# Antibody Fv designs against a Pseudomonas AlpA family phage regulatory protein

Target, the AlpA family phage regulatory protein: MNHSTNAPIVFLALPEVKRRTGMGTTYIYTEMNAGRFPKAVRVGKRATRWIEAEVDHWCQQRIDASRPMEPEEQAA

Starting Fv, numbered sequentially along each chain: VH: EVQLVESGGGLVQPGGSLRLSCAASGFTSSPPMLHWVRQAPGKGLEWVAYILPSVGYTDYADSVKGRFTISADTSKNTAYLQMNSLRAEDTAVYYCARVNFRSSKGEVPALDYWGQGTLVTVSS VL: DIQMTQSPSSLSASVGDRVTITCRASQDIRRGLAWYQQKPGKAPKLLIYSASSLQSGVPSRFSGSGSGTDFTLTISSLQPEDFATYYCQQMLVDPLTFGQGTKVEIK

Backbone model:
């Protein structure tokens, strides 16, 4: 994931967050409330969304924690 | 005190429809996540569906997708399960249950309150 | 879907016995596991949430342990009111699947 580029902000709805993280709704809300998962933002009157870059960053942190503590090809 | 009361069960022919209600009382300001769980006679528990009313999100077990619809009327603190195209295998006691997100410590909640159940029998 | 396998399917025990029931998940569910007790004709009752947290009002003879894929419910000294069926449930991934149940009977 390259966070240093001028990429557009992408908002994800809950179904896509579930698909990318492998977590169910109960677990996502549990981790948000605990401060271990990115908090959702309100994008409209009733639209709750997650920022793609934040979700992808969380996913990368999980990958890094599960692998040896070697400096890998984490290209910027 | 939180209470969940199911209603709407009964005898219905295959292919028929039925609407279950789950009336909730004793809720605080936190919107509960409501579930339907069923148990066929002599069998174990099977999760059916949930609704998270704060965002309107729902999900379903594969066995009922396309046939069942869960909804909520937050003004009445009531969830509904519309069951269409019923099959004999849908015969079960249907329980309404809730998840309450109660801890900032990040404990994973569970179904902490259950209704008494309502029997749905699908038979010719 | 995550499969939840309980062992044993049933057991016979005497009042005062230490009873252990296990639950295995087909993949890592961290601590997202609950235990329920169900008596005939009654709704299930939550005993343990988050693998080891005791629900309010549940006697301290019940305890839960484990994380990842292997979980245990223990009743330290079985009482007459503990003869029931016990279910585990995973709360990590939708659909929220239950184990098949473990029936605890009088020996």
């Amino acid at each position: 994931m390259n966070h240093s580029t001028n990429a557009p902000i992408v908002f994800l709805a809950l179904p896509e967050v579930k698909r990318r993280t492998g977590m169910g709704t109960t677990y996502i809300y549990t981790e948000m409330n605990a401060g271990r998962f990115p908090k959702a933002v309100r994008v409209g009157k009733r639209a709750t969304r997650w920022i793609e870059a934040e979700v992808d960053h969380w996913c990368q942190q999980r990958i890094d924690a599960s692998r040896p503590m070697e400096p890998e090809e984490q290209a910027a | 005190e939180v209470q969940l009361v199911e209603s709407g069960g009964g005898l219905v022919q295959p292919g028929g429809s039925l609407r279950l209600s789950c009336a909730a009382s004793g809720f605080t300001s936190s919107p509960p996540m409501l579930h339907w769980v069923r148990q066929a006679p002599g069998k174990g528990l099977e999760w059916v569906a949930y609704i998270l009313p704060s965002v309107g999100y729902t999900d379903y077990a594969d066995s009922v997708k396309g046939r069942f619809t869960i909804s909520a009327d937050t003004s009445k603190n009531t969830a509904y399960l519309q069951m269409n195209s019923l099959r004999a295998e849908d015969t079960a006691v249907y329980y309404c249950a809730r998840v309450n997100f109660r801890s900032s410590k990040g404990e994973v909640p569970a179904l902490d309150y259950w209704g008494q159940g309502t029997l749905v029998t699908v038979s010719s | 879907d995550i499969q939840m396998t309980q062992s044993p399917s049933s057991l016979s025990a005497s009042v005062g016995d230490r009873v252990t029931i296990t639950c295995r998940a087909s993949q890592d569910i961290r601590r997202g596991l609950a235990w329920y007790q169900q008596k005939p004709g009654k709704a299930p009752k939550l005993l343990i949430y988050s693998a080891s947290s005791l629900q309010s009002g549940v006697p301290s003879r019940f305890s839960g342990s484990g994380s990842g894929t292997d979980f245990t419910l223990t009743i330290s000294s079985l009482q007459p009111e503990d003869f029931a069926t016990y279910y585990c449930q995973q709360m990590l991934v939708d659909p929220l699947t239950f184990g098949q149940g473990t029936k605890v009977e009088i020996k």

All structures and outcomes here were computed, and none was measured.

## Design 1: light-chain Asp94Arg

Light-chain Asp94Arg was predicted to impair binding. In CDR-L3, the aspartate had formed a salt bridge with target Lys18 and a hydrogen bond to the target's Thr25 backbone. The variant could not be placed reliably, but arginine would probably replace that attraction with repulsion.

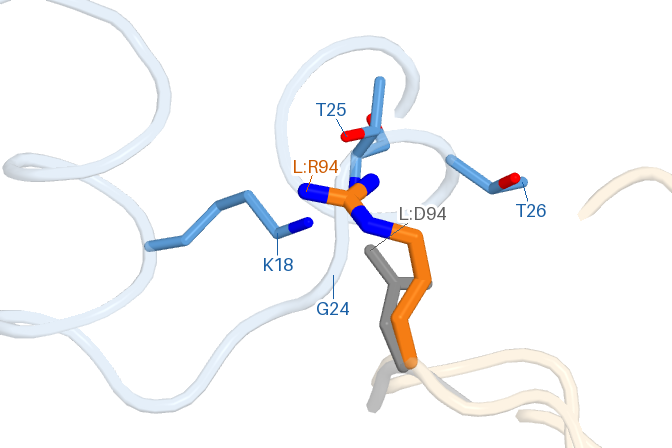
Light-chain Asp94Arg overlaid on the parent pose near target Lys18 and Thr25, with the old side chain gray, the new one orange and target residues blue. Here and below, any dashes link polar atoms that lie close in one sampled model; a bond that most other predictions lack is treated as absent in the text.

## Design 2: heavy-chain Tyr57Trp and Phe101Tyr

Heavy-chain Tyr57Trp and Phe101Tyr together left predicted affinity about the same. In CDR-H2, tryptophan kept the contact with target Leu14, lost Pro15 and reached Thr25, Tyr29, Thr48 and Trp50. In CDR-H3, Tyr101 gave up phenylalanine's packing against target Thr26 and Tyr29 and only grazed Thr30. Gains and losses may have cancelled.

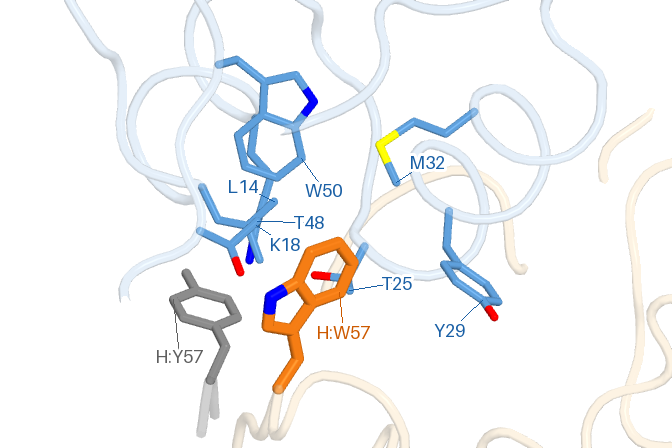
Heavy-chain Tyr57Trp with target Leu14, Thr25, Tyr29, Thr48 and Trp50.

## Design 3: heavy-chain Phe101Lys

The modelled interaction got weaker with heavy-chain Phe101Lys. No dependable pose emerged, but a flexible, charged lysine was presumably a poor substitute for the ring that had lain against target Thr26 and Tyr29.

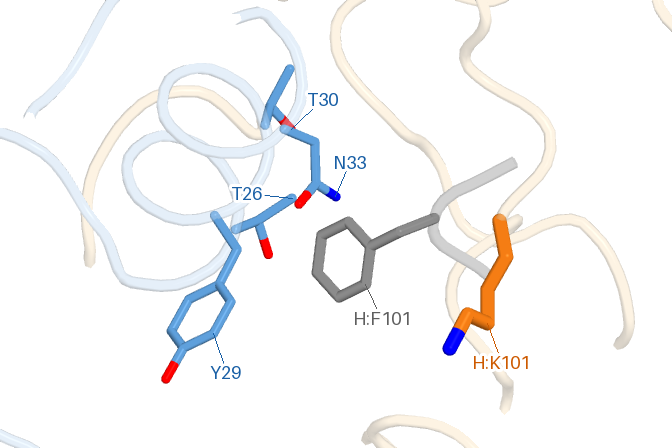
Heavy-chain Phe101Lys overlaid on the parent pose near target Thr26 and Tyr29.

## Design 4: light-chain Leu92Phe

Light-chain Leu92Phe was predicted to strengthen binding greatly. Like leucine, this CDR-L3 phenylalanine touched target Tyr27 and made a backbone-to-backbone hydrogen bond with Gly24, but it also reached Met23. The larger ring probably covered this nonpolar patch better, outweighing the loss of a contact between heavy-chain Met33 and target Thr26. This design became the parent sequence.

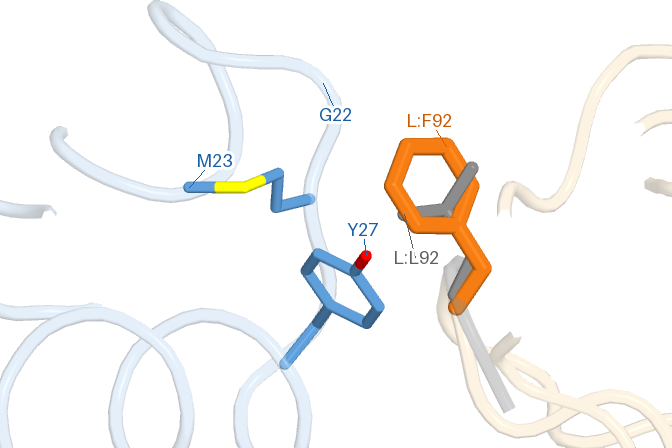
Light-chain Leu92Phe with target Gly22, Met23 and Tyr27.

## Design 5: heavy-chain Tyr50Ser and Asp59Gln

Predicted affinity was far lower with heavy-chain Tyr50Ser and Asp59Gln. Both CDR-H2 residues had engaged target Lys18, the tyrosine by a hydrogen bond and the aspartate by a salt bridge. Tyr50 had also hydrogen-bonded to and rested against target Thr25. Serine is much shorter and glutamine is uncharged, so either could have contributed; the variant's pose was too uncertain to say more.

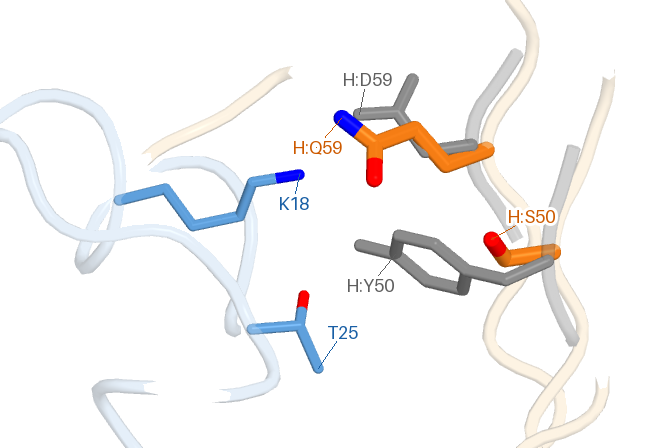
Heavy-chain Tyr50Ser and Asp59Gln overlaid on the parent pose near target Lys18 and Thr25.

## Design 6: light-chain Arg31Ala

Light-chain Arg31Ala made no appreciable difference to predicted binding. Both side chains at this CDR-L1 position merely brushed target Tyr27, suggesting that the arginine contributed little. The parent sequence was retained.

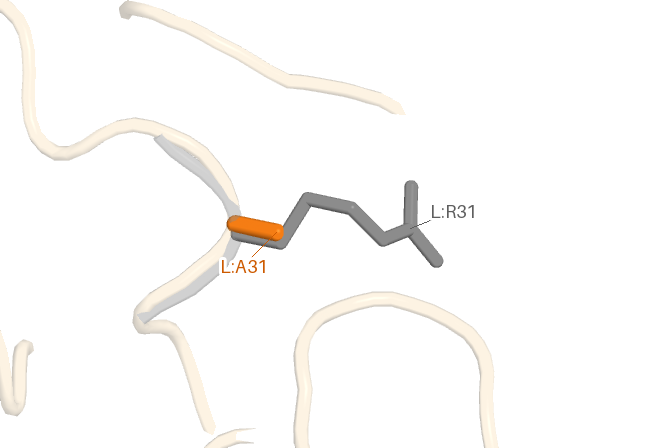
Light-chain Arg31Ala, with no target residue close enough to show.

## Design 7: heavy-chain Tyr50Phe and Leu52Ser

Heavy-chain Tyr50Phe with Leu52Ser was far inferior by the score, and its placement was unreliable. Phenylalanine lacks the hydroxyl needed for the hydrogen bonds to target Lys18 and Thr25. Serine, also in CDR-H2, lacks the nonpolar bulk that Leu52 had set against target Tyr29. The two effects could not be separated.

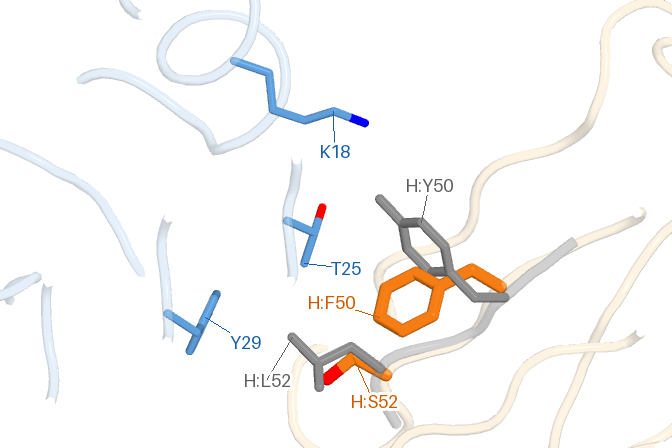
Heavy-chain Tyr50Phe and Leu52Ser overlaid on the parent pose near target Lys18, Thr25 and Tyr29.

## Design 8: heavy-chain Ser30Asp and Ala110Gly

Heavy-chain Ser30Asp and Ala110Gly were together predicted to improve binding. Neither position, in CDR-H1 and CDR-H3 respectively, touched the target consistently before or after, so contacts did not explain the gain. Altered charge or loop flexibility may have played a part. Both mutations entered the parent sequence.

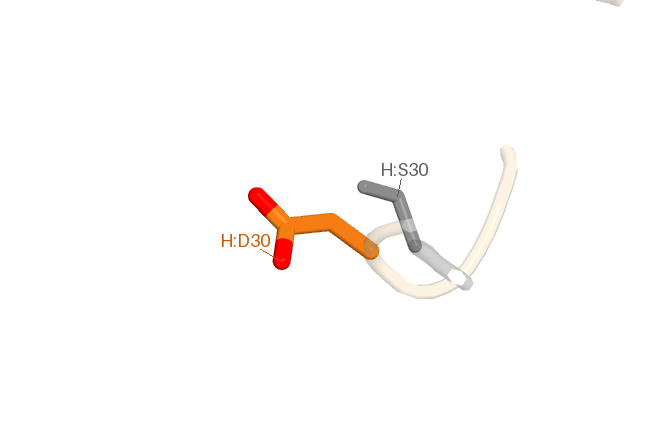
Heavy-chain Ser30Asp, with no target residue within drawing range.

## Design 9: heavy-chain Ser103Asn

Predicted affinity was essentially unchanged by heavy-chain Ser103Asn, which was not kept. The CDR-H3 serine had only skimmed target Asn33, and asparagine found no lasting partner, so little seemed to be at stake.

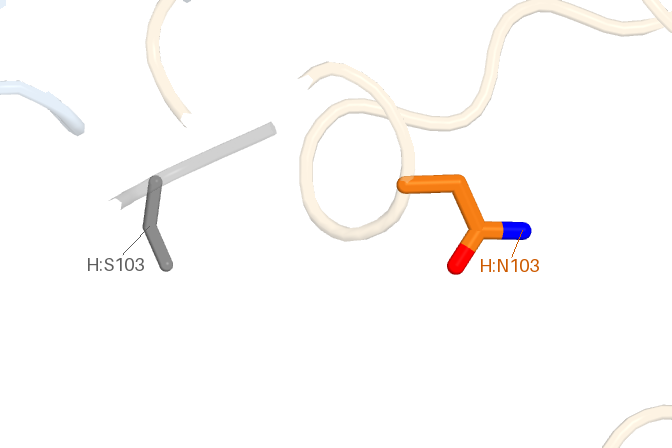
Heavy-chain Ser103Asn, with the parent overlaid on the new pose and no target residue close enough to show.

## Design 10: heavy-chain Tyr50Thr

On its own, heavy-chain Tyr50Thr was predicted to weaken binding severely. Threonine lost all of tyrosine's interactions with target Lys18 and Thr25, probably because its hydroxyl could not reach as far. Light-chain Phe92 also lost target Met23. New contacts from heavy-chain Ser54 and Val55 and light-chain Asp94 did not compensate.

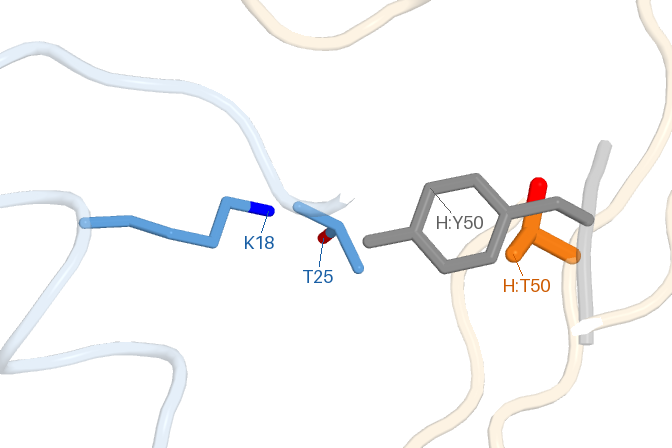
Heavy-chain Tyr50Thr with target Lys18 and Thr25.

## Design 11: heavy-chain Gly106Asn

With heavy-chain Gly106Asn, the modelled interaction got weaker. The CDR-H3 glycine had made a backbone hydrogen bond to target Arg36, whereas asparagine only grazed Ala34 and Arg36. Heavy-chain Pro109 did gain a contact with target Thr30, but the loop may have needed glycine's small size or backbone freedom.

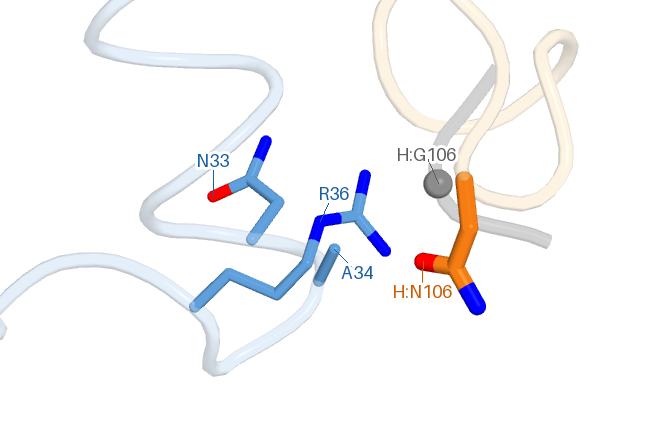
Heavy-chain Gly106Asn with target Asn33, Ala34 and Arg36.

## Design 12: light-chain Val93Ser

Light-chain Val93Ser gave higher predicted affinity. This CDR-L3 position traded valine's packing against target Met23 for a hydrogen bond to the Gly22 backbone, and neighbouring light-chain Asp94 gained contact with target Gly24. A small hydroxyl side chain apparently suited the exposed backbone of this target loop. The mutation joined the parent sequence.

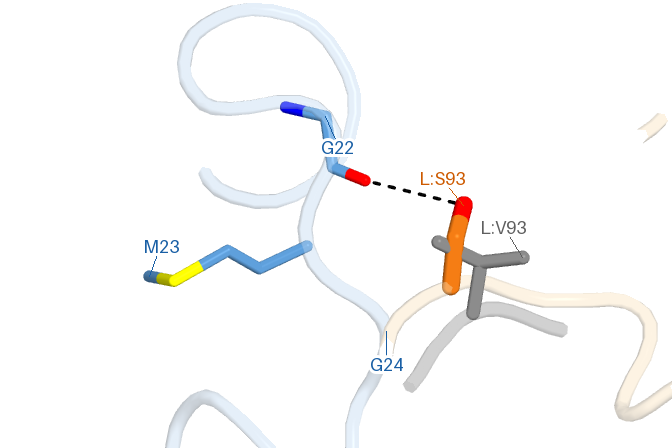
Light-chain Val93Ser with target Gly22, Met23 and Gly24.

## Design 13: light-chain Phe92Leu

The reversion light-chain Phe92Leu was predicted to impair binding sharply. Leucine kept the interactions with target Gly24 and Tyr27 but lost Met23, and light-chain Ser93 lost its hydrogen bond to target Gly22. Besides covering Met23, the ring may therefore have helped seat its neighbour.

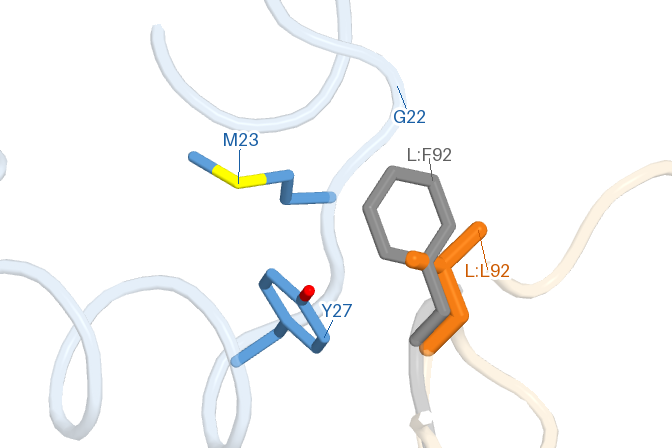
Light-chain Phe92Leu with target Gly22, Met23 and Tyr27.

## Design 14: heavy-chain Leu52His and light-chain Asp94Gln

Combining heavy-chain Leu52His and light-chain Asp94Gln made the modelled interaction much weaker. There was no trustworthy pose to inspect. Histidine put a polar ring where leucine had met target Tyr29, and glutamine removed a charge that had paired with target Lys18. The latter fitted the result for Asp94Arg, although either mutation could have been responsible.

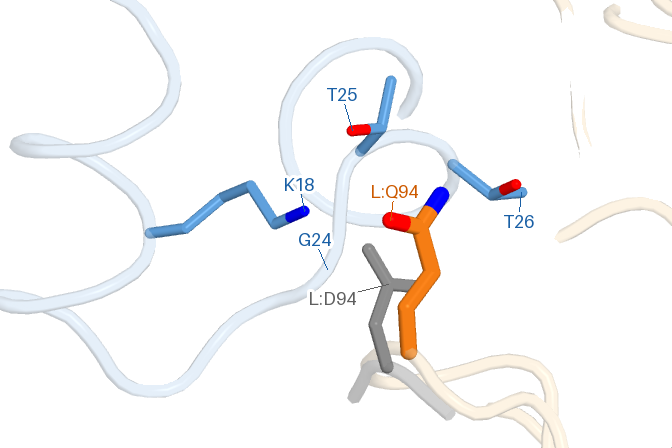
Light-chain Asp94Gln overlaid on the parent pose near target Lys18, Gly24 and Thr25.

## Design 15: heavy-chain Glu107Asp

Heavy-chain Glu107Asp was level with the parent sequence by the score and was not adopted. Either acid at this CDR-H3 position made only marginal contact with target Thr30. A new hydrogen bond from heavy-chain Tyr57 to target Lys18 brought no evident benefit.

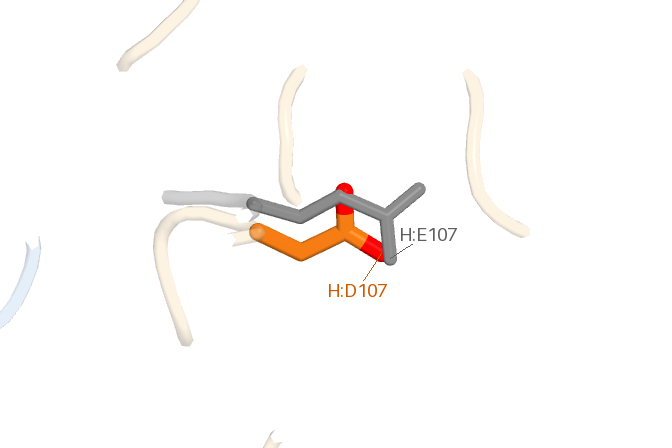
Heavy-chain Glu107Asp, with no target residue near enough to draw.

## Design 16: heavy-chain Pro31Ala

Heavy-chain Pro31Ala left the modelled interaction much as it was, and the parent sequence stood. Neither residue at this CDR-H1 position held a contact with the target, and proline's rigidity appeared dispensable.

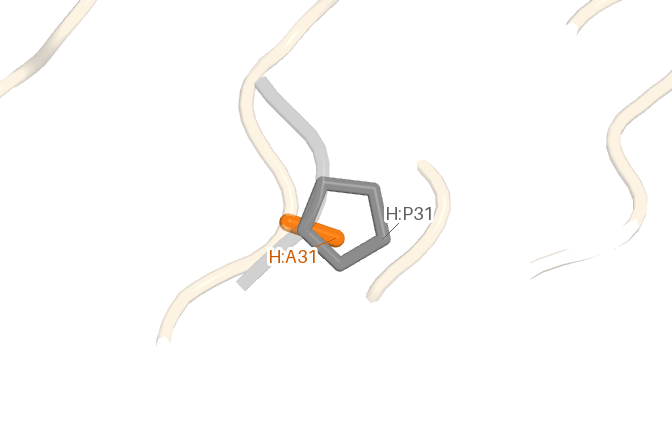
Heavy-chain Pro31Ala, with no target residue in range.

## Design 17: heavy-chain Ser54Thr and Pro109Leu

Heavy-chain Ser54Thr and Pro109Leu had no clear effect on predicted affinity and were not kept. In CDR-H2, position 54 lost a glancing contact with target Arg46. In CDR-H3, leucine added target Tyr27 to proline's contacts with Thr26 and Thr30, while heavy-chain Met33 and Val99 gained Thr26.

Losses may have offset this packing. Heavy-chain Tyr50 and Gly106 lost their hydrogen bonds to target Lys18 and Arg36, respectively, and heavy-chain Val108 left target Tyr27.

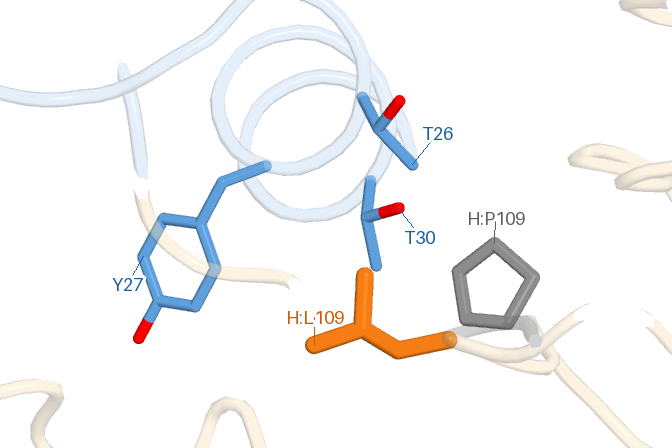
Heavy-chain Pro109Leu with target Thr26, Tyr27 and Thr30.

## Design 18: light-chain Met91Tyr

Predicted binding held steady with light-chain Met91Tyr, which was not carried forward. This CDR-L3 tyrosine pressed against target Thr26 and Tyr27, which methionine had only brushed, and heavy-chain Tyr57 engaged target Lys18. However, heavy-chain Val108 lost target Tyr27 and Pro109 lost target Thr26, suggesting that the loops competed for one surface. The heavy-chain Gly106 bond to target Arg36 also disappeared, so its loss alone probably did not explain the Gly106Asn result.

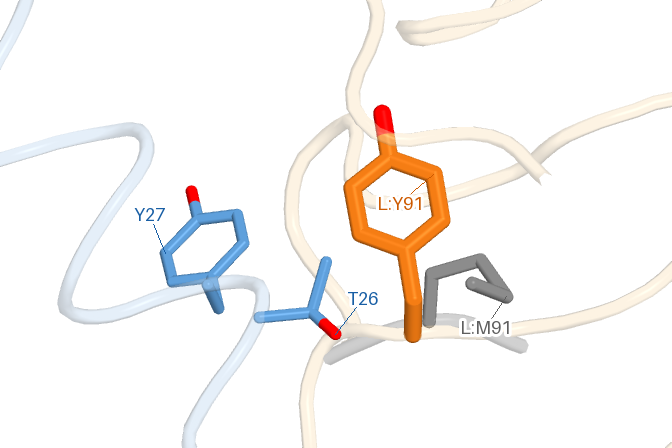
Light-chain Met91Tyr with target Thr26 and Tyr27.

## The resulting Fv

Design 12 was the best overall, carrying heavy-chain Ser30Asp and Ala110Gly and light-chain Leu92Phe and Val93Ser. Its predicted affinity was far higher than that of the starting Fv, although confidence in the modelled interface was only moderate.

Final sequence: VH: EVQLVESGGGLVQPGGSLRLSCAASGFTSDPPMLHWVRQAPGKGLEWVAYILPSVGYTDYADSVKGRFTISADTSKNTAYLQMNSLRAEDTAVYYCARVNFRSSKGEVPGLDYWGQGTLVTVSS VL: DIQMTQSPSSLSASVGDRVTITCRASQDIRRGLAWYQQKPGKAPKLLIYSASSLQSGVPSRFSGSGSGTDFTLTISSLQPEDFATYYCQQMFSDPLTFGQGTKVEIK

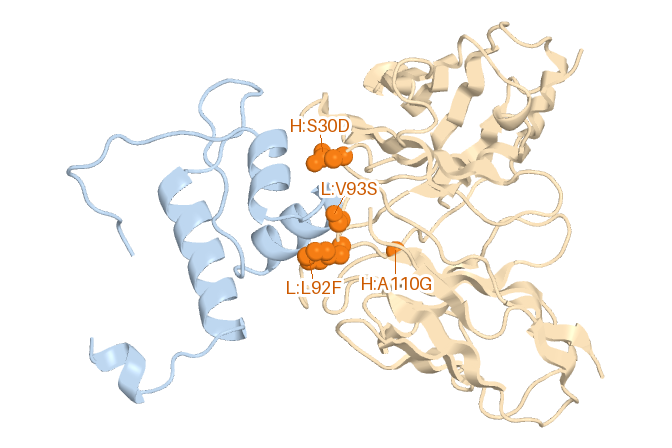
The final complex, with the target pale blue, the Fv pale orange and the mutated side chains as orange spheres.

## What the predictions favored

At target Lys18 and Thr25, the predictions favored tyrosine at heavy-chain 50, for its reach and hydroxyl, and aspartate at light-chain 94. Heavy-chain Asp59 supplied a second salt bridge to Lys18 but was never changed alone. Every design that replaced one of these three fared worse.

Along target Gly22 to Tyr27, the preference was for an aromatic ring at light-chain 92 and a small hydrogen-bonding side chain at light-chain 93. Near target Thr26 and Tyr29, heavy-chain 101 did better with phenylalanine than lysine, and tyrosine was tolerated alongside Tyr57Trp. Heavy-chain Leu52 appeared worth keeping against target Tyr29, though its polar replacements were tested only in pairs. Glycine was preferred to asparagine at heavy-chain 106, and heavy-chain Asp30 and Gly110 helped as a pair without direct contacts.

The predictions argued against shortening heavy-chain Tyr50, placing positive charge opposite target Lys18, or returning light-chain 92 to leucine. Extra bulk around target Thr26 and Tyr27 merely redistributed contacts, with no predicted gain in binding.